The target was a Toprim domain-containing protein, or possibly a single domain of one. The site was a mostly helical surface with adjoining loop residues, and the binder was a nanobody of 120 residues. Every structure and outcome described here came from computation, and none was measured in a laboratory.

The target sequence was: MNILQQNIEFNKFLFDFINQLNSEYINGAIILVEGKKDTNALVSLGFIGKTIEYCNNNNLSKIELKTQVYDKIIILFDYDAEGRRLTRKVLLRLNKTSIIELKYRRNLSFMSNNSIKRIEELSNFNPYIVLTENFI

The starting nanobody sequence was: EVQLVESGGGLVQPGGSLRLSCTTSTSDADFGIMGWYRQAPGKQRELVASIYNNDNTKYADSMKGRFTISRDNARNTVFLEMNNLTTEDTAVYYCNAVLFRAGRGLQSYWGQGTQVTVSS

Modelled complex:
């Protein structure tokens, strides 16, 4: 387990992060990720909602159709060049008709000190044992 | 108050098998994660296996192929099948559940533990 995996402050952030995503889902938001491994990573942290996976749809018109029924779209694409390109692509297409929320993506990058490059890497964390063992 | 009850531990000879079960006291919470952890004397509690709300599973490397986690949705019960046990598997086994509850968010619950002893 690397230093970030055992970092108390980052694990507290992850616990709050996933709880905030669950609250957003219950309140009508949808999370947009690149693929199935990203969905699996969020679920492994305790996410109880659904995601839309860009790679399964691979068509902005299809993404737009699927997201229209939600009050808010939360973008959680990877931090590499492709993820940044997809983030801009979705933002430009959908910002006129939907509320696009980028703060979760930004906060994750900031709190990990840019050490997480792909959302699927979140599956390497277990805040529930780390915080339990470190008495919070 | 959610409580977890583990059962199925005991004394078994090396090479033997055991099945642990863990039942939650409530069914009105949304299931997020359930898992098994173990703690041998003088050691830190470690992951054995987890099962997620999409039925994906995760195993610690040392347990691959010998242990199987599963759940019975109708009975709010999670199982750990343990095969080919060795003395290194002697520990207290704890059930953990991470449940989403309306108005409270995600909460983590631990059972009191069940002893597994592998000895000739």
């Amino acid at each position: 387990m690397n230093i970030l995996q055992q970092n108390i402050e980052f694990n507290k952030f992850l616990f709050d992060f996933i709880n905030q995503l669950n609250s957003e889902y219950i309140n009508g938001a949808i999370i947009l990720v690149e693929g199935k491994k990203d969905t699996n990573a969020l679920v492994s942290l305790g996410f109880i909602g659904k995601t839309i996976e860009y790679c399964n749809n691979n068509n902005l018109s299809k993404i737009e159709l699927k997201t229209q029924v939600y009050d808010k779209i939360i973008i959680l694409f990877d931090y590499d060049a492709e993820g940044r390109r997809l983030t801009r692509k979705v933002l430009l297409r959908l910002n006129k008709t939907s509320i696009i929320e980028l703060k979760y993506r930004r906060n994750l990058s900031f709190m990990s000190n840019n050490s997480i490059k792909r959302i699927e890497e979140l599956s390497n964390f277990n805040p529930y044992i780390v915080l339990t063992e470190n008495f919070i | 108050e959610v409580q977890l009850v583990e059962s199925g531990g005991g004394l078994v000879q090396p090479g033997g098998s055991l099945r642990l079960s863990c039942t939650t006291s409530t069914s009105d919470a949304d299931f997020g994660i359930m898992g098994w952890y173990r703690q041998a004397p003088g050691k830190q509690r470690e992951l054995v296996a987890s099962i997620y709300n999409n039925d994906n599973t995760k195993y610690a490397d040392s347990m691959k192929g010998r242990f199987t986690i599963s759940r019975d949705n109708a009975r709010n019960t999670v199982f750990l099948e343990m095969n080919n046990l060795t003395t290194e598997d002697t520990a207290v086994y704890y059930c953990n559940a991470v449940l989403f509850r309306a108005g409270r968010g995600l909460q983590s619950y631990w059972g009191q533990g069940t002893q597994v002893t592998v000895s000739s």

Residues are numbered sequentially along each chain, not by an antibody scheme. All three binding loops (CDR1, CDR2 and CDR3) met the target in the starting model, as did the nanobody's framework residues Tyr37, Arg45 and Trp110. Each step edited the current lead, initially the starting design, and was compared with it.

The first step changed phenylalanine 31 to isoleucine and leucine 106 to isoleucine, which in silico lowered affinity sharply. Phe31 in CDR1 had only grazed target Ile48. Leu106 in CDR3 had rested against target Ile18, Asn19 and Gly46, with its backbone hydrogen-bonded to Asn19. The variant could not be placed reliably. Isoleucine branches closer to the backbone than leucine and may have fitted poorly, but neither edit was tested alone.

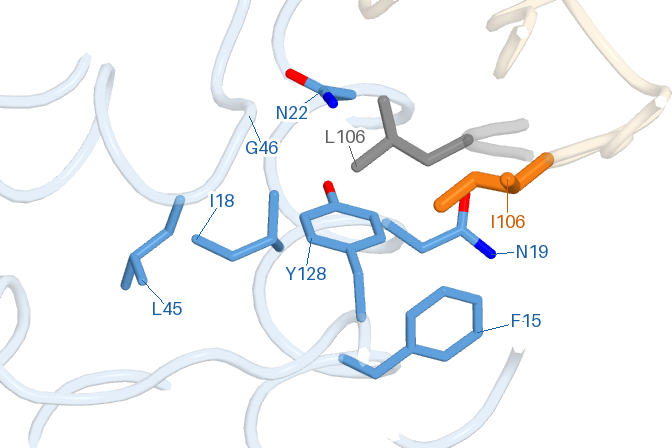
Leucine 106 to isoleucine near target Ile18, Asn19 and Gly46, with the old side chain gray, the new one orange and target residues blue. In every panel, a dashed line is a polar contact in that particular model; the text follows the consensus of the predictions, so the two can differ.

Predicted binding after editing valine 98 to alanine was weaker. Val98 in CDR3 had lain against target Tyr128, whereas alanine made no lasting contact. The nanobody shifted: its Asn53 gained a hydrogen bond to the backbone of target Ile48, but its Ile33 left target Leu45 and Tyr128, and its Tyr37 lost a hydrogen bond to target Asn126. Valine's methyl groups apparently helped seat the surrounding interface.

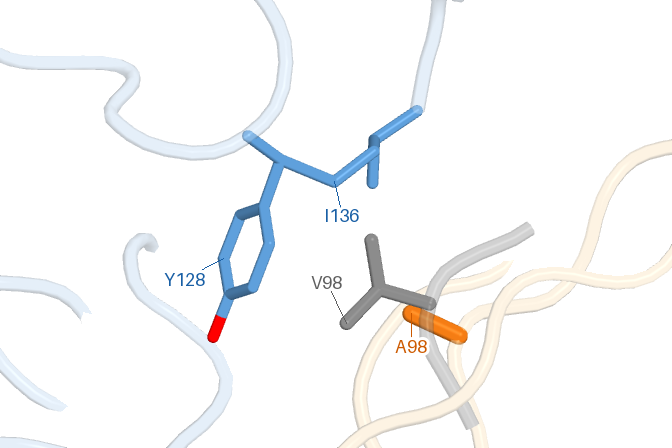
Valine 98 to alanine, with target Tyr128 and Ile136.

Against the current lead, asparagine 53 to arginine was predicted to make a far poorer binder. Asn53 in CDR2 had formed a hydrogen bond to the backbone of target Phe47, and with arginine no dependable binding arrangement emerged. A long, charged side chain may have been hard to accommodate so near the target's main chain.

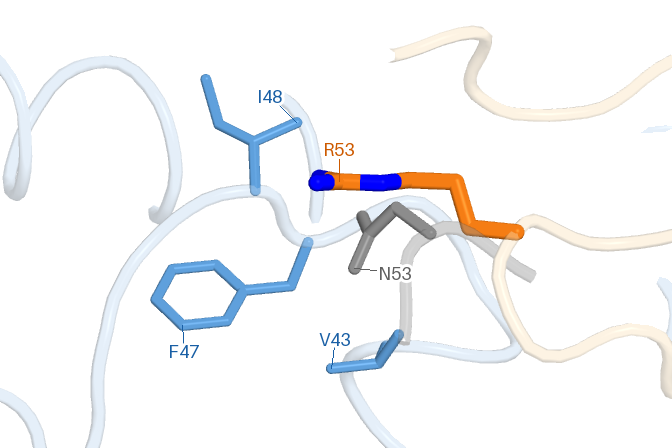
Asparagine 53 to arginine, with target Val43, Phe47 and Ile48.

When the next step changed isoleucine 33 to leucine and serine 108 to tyrosine, the nanobody was expected to bind much less strongly. Ile33 in CDR1 had nestled against target Leu45, Gly46 and Tyr128, while Ser108 in CDR3 had just brushed Tyr128. The variant's position on the target was uncertain. Reshaping one side chain and enlarging another could each have disturbed the fit around that ring.

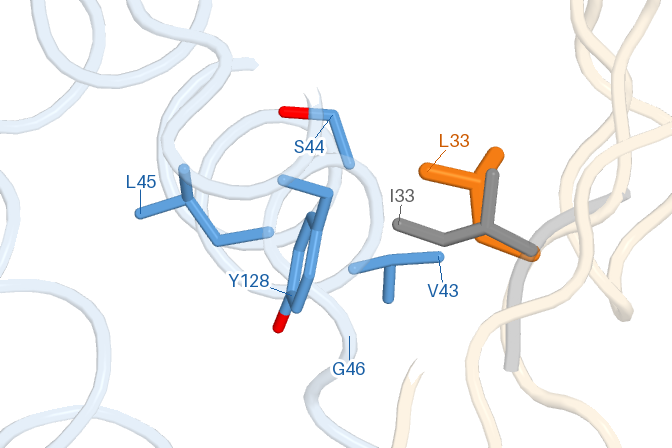
Isoleucine 33 to leucine, overlaid on the earlier design's pose, with target Leu45, Gly46 and Tyr128.

The computed affinity of the phenylalanine 100 to glutamine variant sank far below that of the current lead. Phe100 in CDR3 had spanned target Asn22, Ile26 and Ile48, and without it no convincing complex formed. A flexible, polar amide was probably a poor substitute for a broad nonpolar ring against those isoleucines.

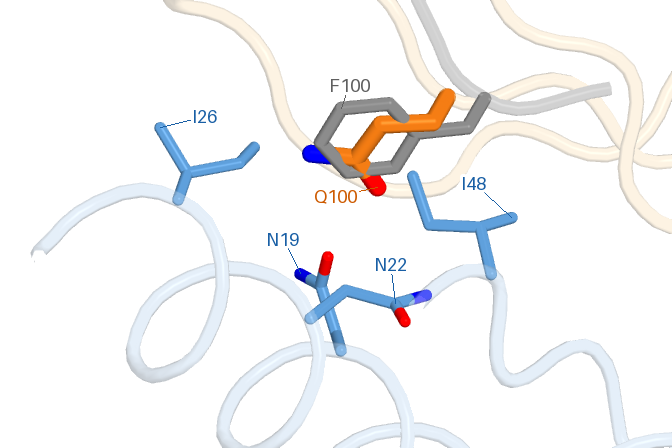
Phenylalanine 100 to glutamine, with target Asn22, Ile26 and Ile48.

In silico, editing isoleucine 33 to serine together with asparagine 56 to glycine lowered affinity. Ser33 did not keep isoleucine's contacts with target Leu45, Gly46 and Tyr128, and Gly56 in CDR2 gave up asparagine's hydrogen bond to target Asn40. Neither engaged the target consistently. The lost nonpolar surface was a plausible cause, though the edits could not be judged separately.

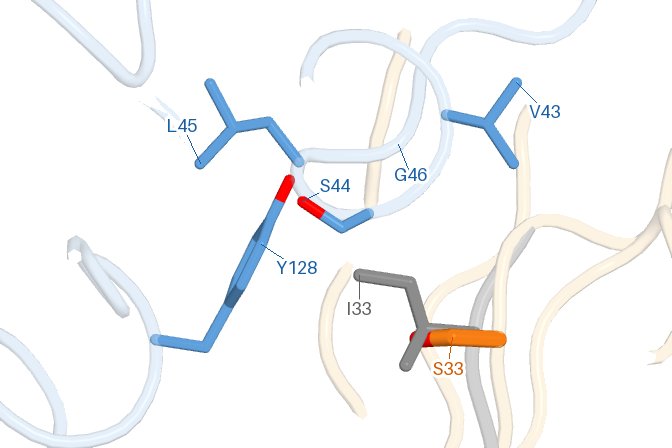
Isoleucine 33 to serine, with target Leu45, Gly46 and Tyr128.

Modelled binding after changing glycine 105 to methionine and leucine 106 to proline was much weaker. Gly105 in CDR3 had sat at the margin of target Asn19, beside Leu106 with its side-chain contacts and backbone hydrogen bond. The variant found no reliable placement. Proline lacks a backbone NH, and both edits restrict how a loop bends, so either might have distorted this turn.

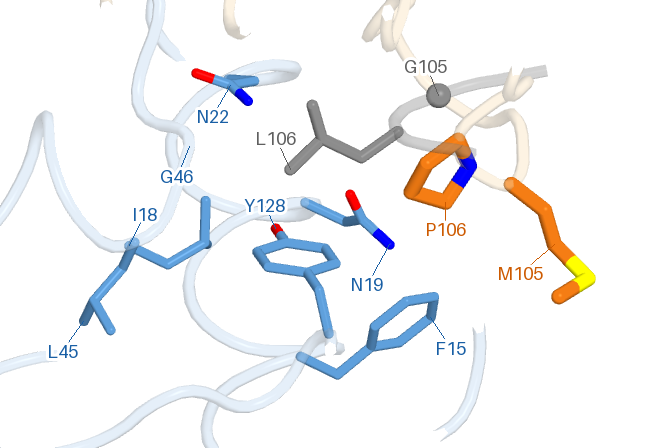
Glycine 105 to methionine and leucine 106 to proline, with target Ile18, Asn19 and Gly46.

Compared with the current lead, asparagine 54 to aspartate was predicted to leave a far poorer binder. Asn54 in CDR2 had hydrogen-bonded to target Asn40 and leaned on target Val43, but the aspartate variant could not be docked with confidence. Aspartate has nearly the same shape, which suggested that the trouble lay in losing a hydrogen-bond donor or placing a charge beside valine.

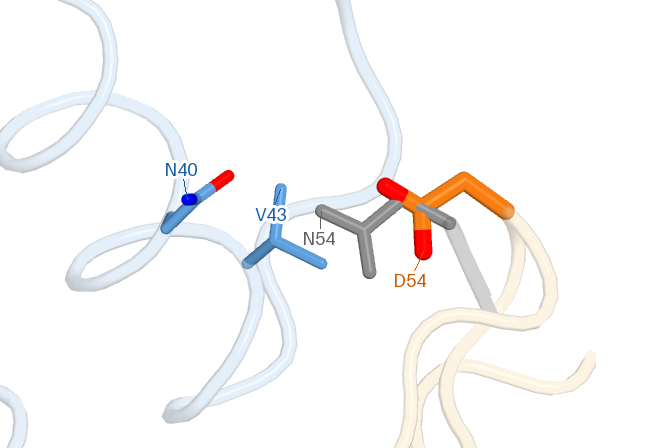
Asparagine 54 to aspartate, with target Asn40 and Val43.

With isoleucine 33 edited to leucine and tyrosine 52 to tryptophan, the nanobody was expected to bind far less strongly. Tyr52 in CDR2 had covered target Val43 and Ser44, adjacent to the patch held by the nanobody's Ile33. No trustworthy arrangement remained. The larger ring may have crowded the helix, but the leucine could equally have been responsible.

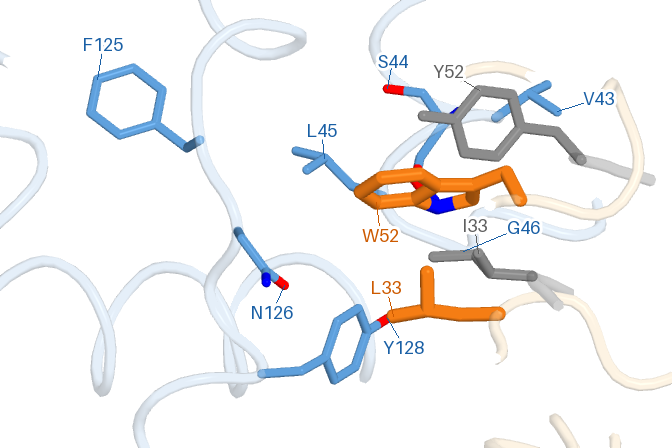
Tyrosine 52 to tryptophan and isoleucine 33 to leucine, with target Val43, Ser44, Leu45 and Tyr128.

For serine 108 to tyrosine alone, predicted affinity fell well below that of the current lead, by a large margin. Serine's light contact with target Tyr128 gave way to an ill-defined complex, perhaps because another aromatic ring had no room there. This edit was therefore sufficient to account for the fourth step, which left the effect of leucine at binder position 33 unresolved.

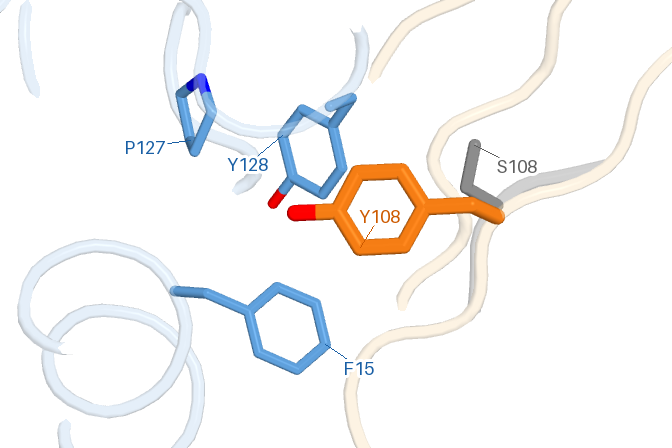
Serine 108 to tyrosine, overlaid on the earlier design's pose, with target Phe15, Pro127 and Tyr128.

In silico, asparagine 53 to phenylalanine reduced affinity severely. The ring could not reproduce the hydrogen bond to the backbone of target Phe47, and the nanobody's placement became uncertain. Arginine and phenylalanine differ greatly in chemistry but are both large, so limited space was a reasonable reading of both results.

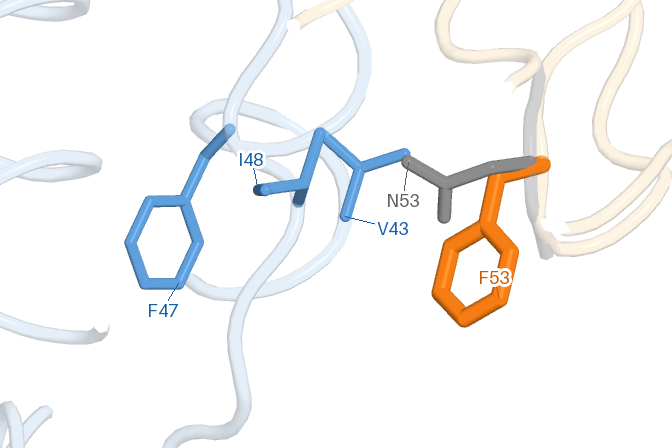
Asparagine 53 to phenylalanine, with target Val43, Phe47 and Ile48.

Computed binding after editing glycine 32 to phenylalanine was much weaker. Gly32 in CDR1 had only skimmed target Val43 and Ile48, and the variant yielded no credible complex. Such faint contact did not necessarily imply spare room: a ring may have collided with the target or forced the loop out of shape.

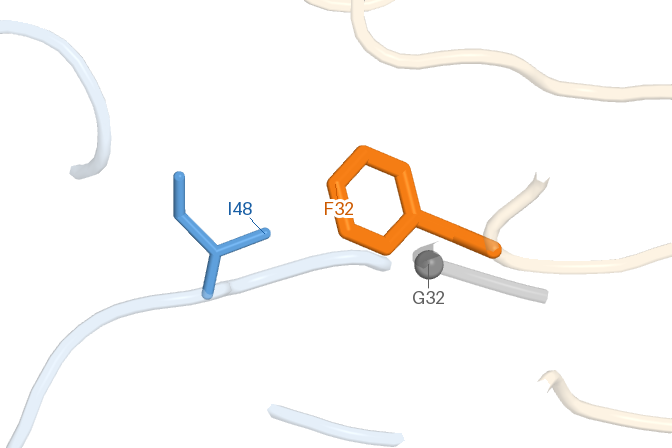
Glycine 32 to phenylalanine, with target Ile48.

Against the current lead, tyrosine 52 to glycine was predicted to give a much poorer binder. The edit removed the ring that had lain across target Val43 and Ser44, and the nanobody no longer settled in a clear position. The ring probably supplied needed contact surface, and glycine may also have loosened CDR2.

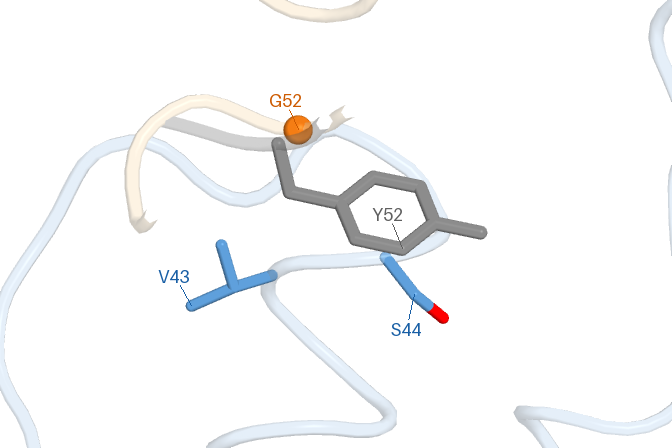
Tyrosine 52 to glycine, with target Val43 and Ser44.

Once serine 108 was edited to asparagine, the nanobody was expected to bind more strongly. Where serine had scarcely reached target Tyr128, asparagine rested against it and formed hydrogen bonds to its backbone and to target Thr132. The amide seemed long enough to reach these partners without the bulk of tyrosine. This variant became the current lead.

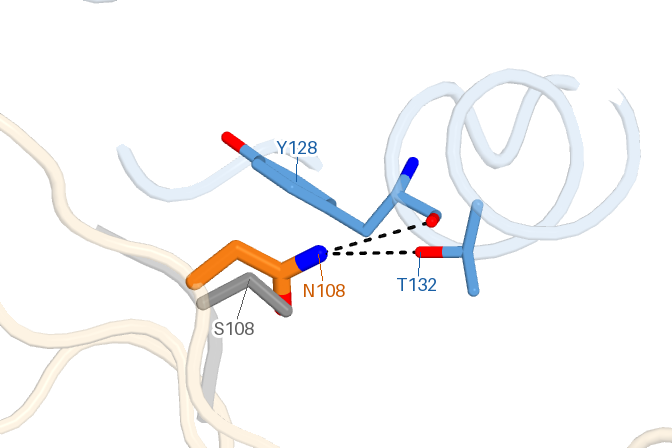
Serine 108 to asparagine, with target Tyr128 and Thr132.

The modelled affinity of the asparagine 56 to glutamate variant rose above that of the current lead. Asparagine's hydrogen bond to target Asn40 disappeared, and glutamate made only glancing contact with target Lys36 and Asn40. These contacts did not explain the gain, although attraction to the positively charged lysine may have contributed. The edit was carried forward alongside Asn108.

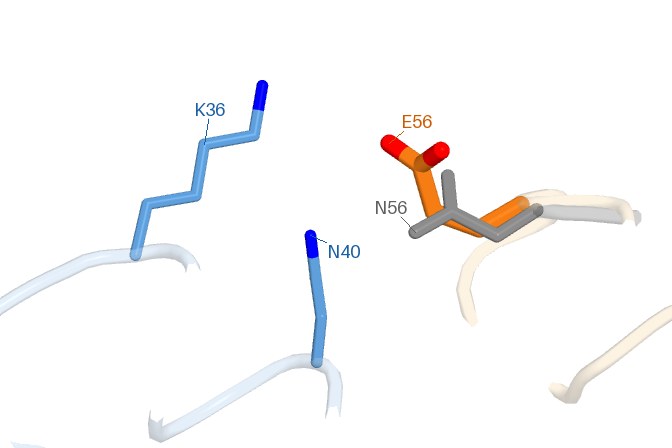
Asparagine 56 to glutamate, with target Lys36 and Asn40.

In silico, glycine 32 to alanine lowered affinity. Glycine had been grazing target Val43, whereas alanine pressed against target Gly46. The nanobody's Asp30 now met target Ile48, and its Glu56 formed a salt bridge with target Lys36. However, its Ile33 lost target Leu45, its Tyr37 lost the hydrogen bond to target Asn126, and its Arg45 left target Ile129. The added methyl apparently disturbed more than it gained, and the current lead was retained.

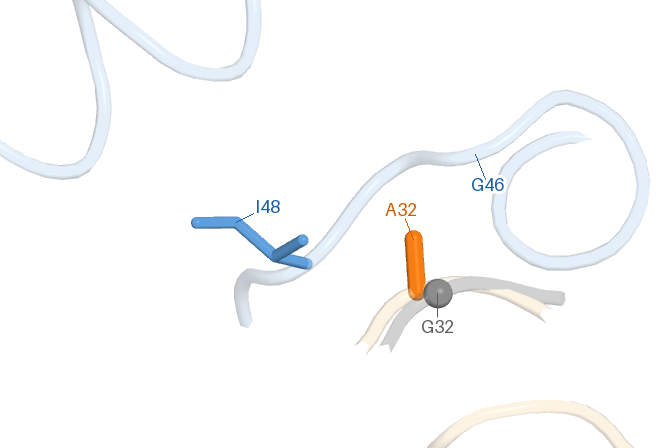
Glycine 32 to alanine, with target Gly46 and Ile48.

Predicted binding after changing aspartate 30 to valine together with glycine 32 to alanine was stronger. Ala32 again met target Gly46, and Val30 in CDR1 sat against target Ile48, which aspartate had only brushed in the current lead. The nanobody's Asn53 lost its hydrogen bond to target Phe47, so that bond appeared dispensable. Comparison with alanine alone showed that valine made the difference, probably by offering Ile48 a nonpolar partner in place of a charge. Whether valine needed the alanine was not tested. Both edits were kept.

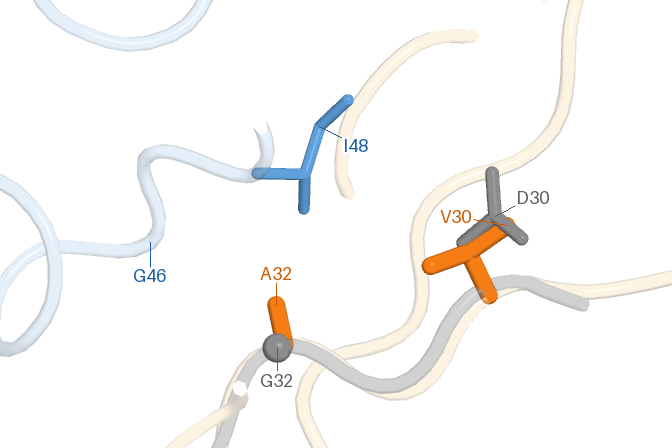
Aspartate 30 to valine and glycine 32 to alanine, with target Gly46 and Ile48.

This design, carrying Val30, Ala32, Glu56 and Asn108, was the best overall. It had a confidently modelled interface and was predicted to bind far better than the starting nanobody.

Its sequence was: EVQLVESGGGLVQPGGSLRLSCTTSTSDAVFAIMGWYRQAPGKQRELVASIYNNDETKYADSMKGRFTISRDNARNTVFLEMNNLTTEDTAVYYCNAVLFRAGRGLQNYWGQGTQVTVSS

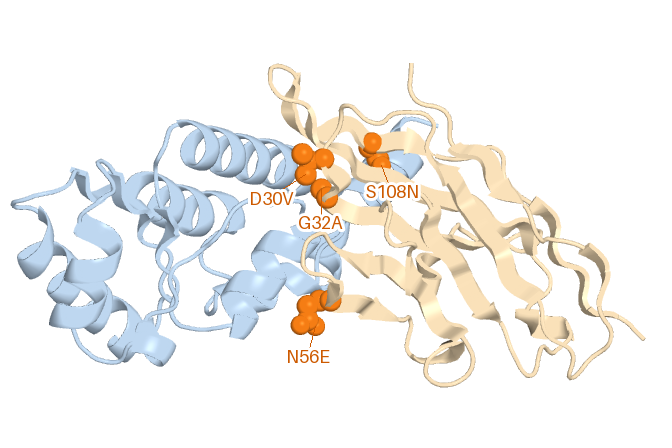
The final complex, with the target pale blue, the nanobody pale orange and side chains that differ from the start as orange spheres.

Taken together, the predictions favored closely fitted nonpolar side chains at the heart of the site. The nanobody's Ile33 and Val98 met target Tyr128, its Phe100 and Val30 met target Ile48, and its Tyr52 covered target Val43 and Ser44. Its Leu106 lay against target Phe15, Ile18, Asn19 and Gly46, though positions 33 and 106 were only ever edited in pairs.

Around this core, the predictions favored a neutral amide at binder position 54 for target Asn40, asparagine at 108 for the backbone of target Tyr128, and glutamate at 56 near target Lys36 and Asn40. The nanobody's unedited Tyr37, Arg45, Lys58 and Trp110 engaged the target between Ser123 and Glu133. The computed results argued against large side chains at binder positions 32 and 53, tyrosine at 108, aspartate at 54, trimming 52 or 98, and a polar replacement at 100. Even alanine at 32 was favored only in the company of valine at 30.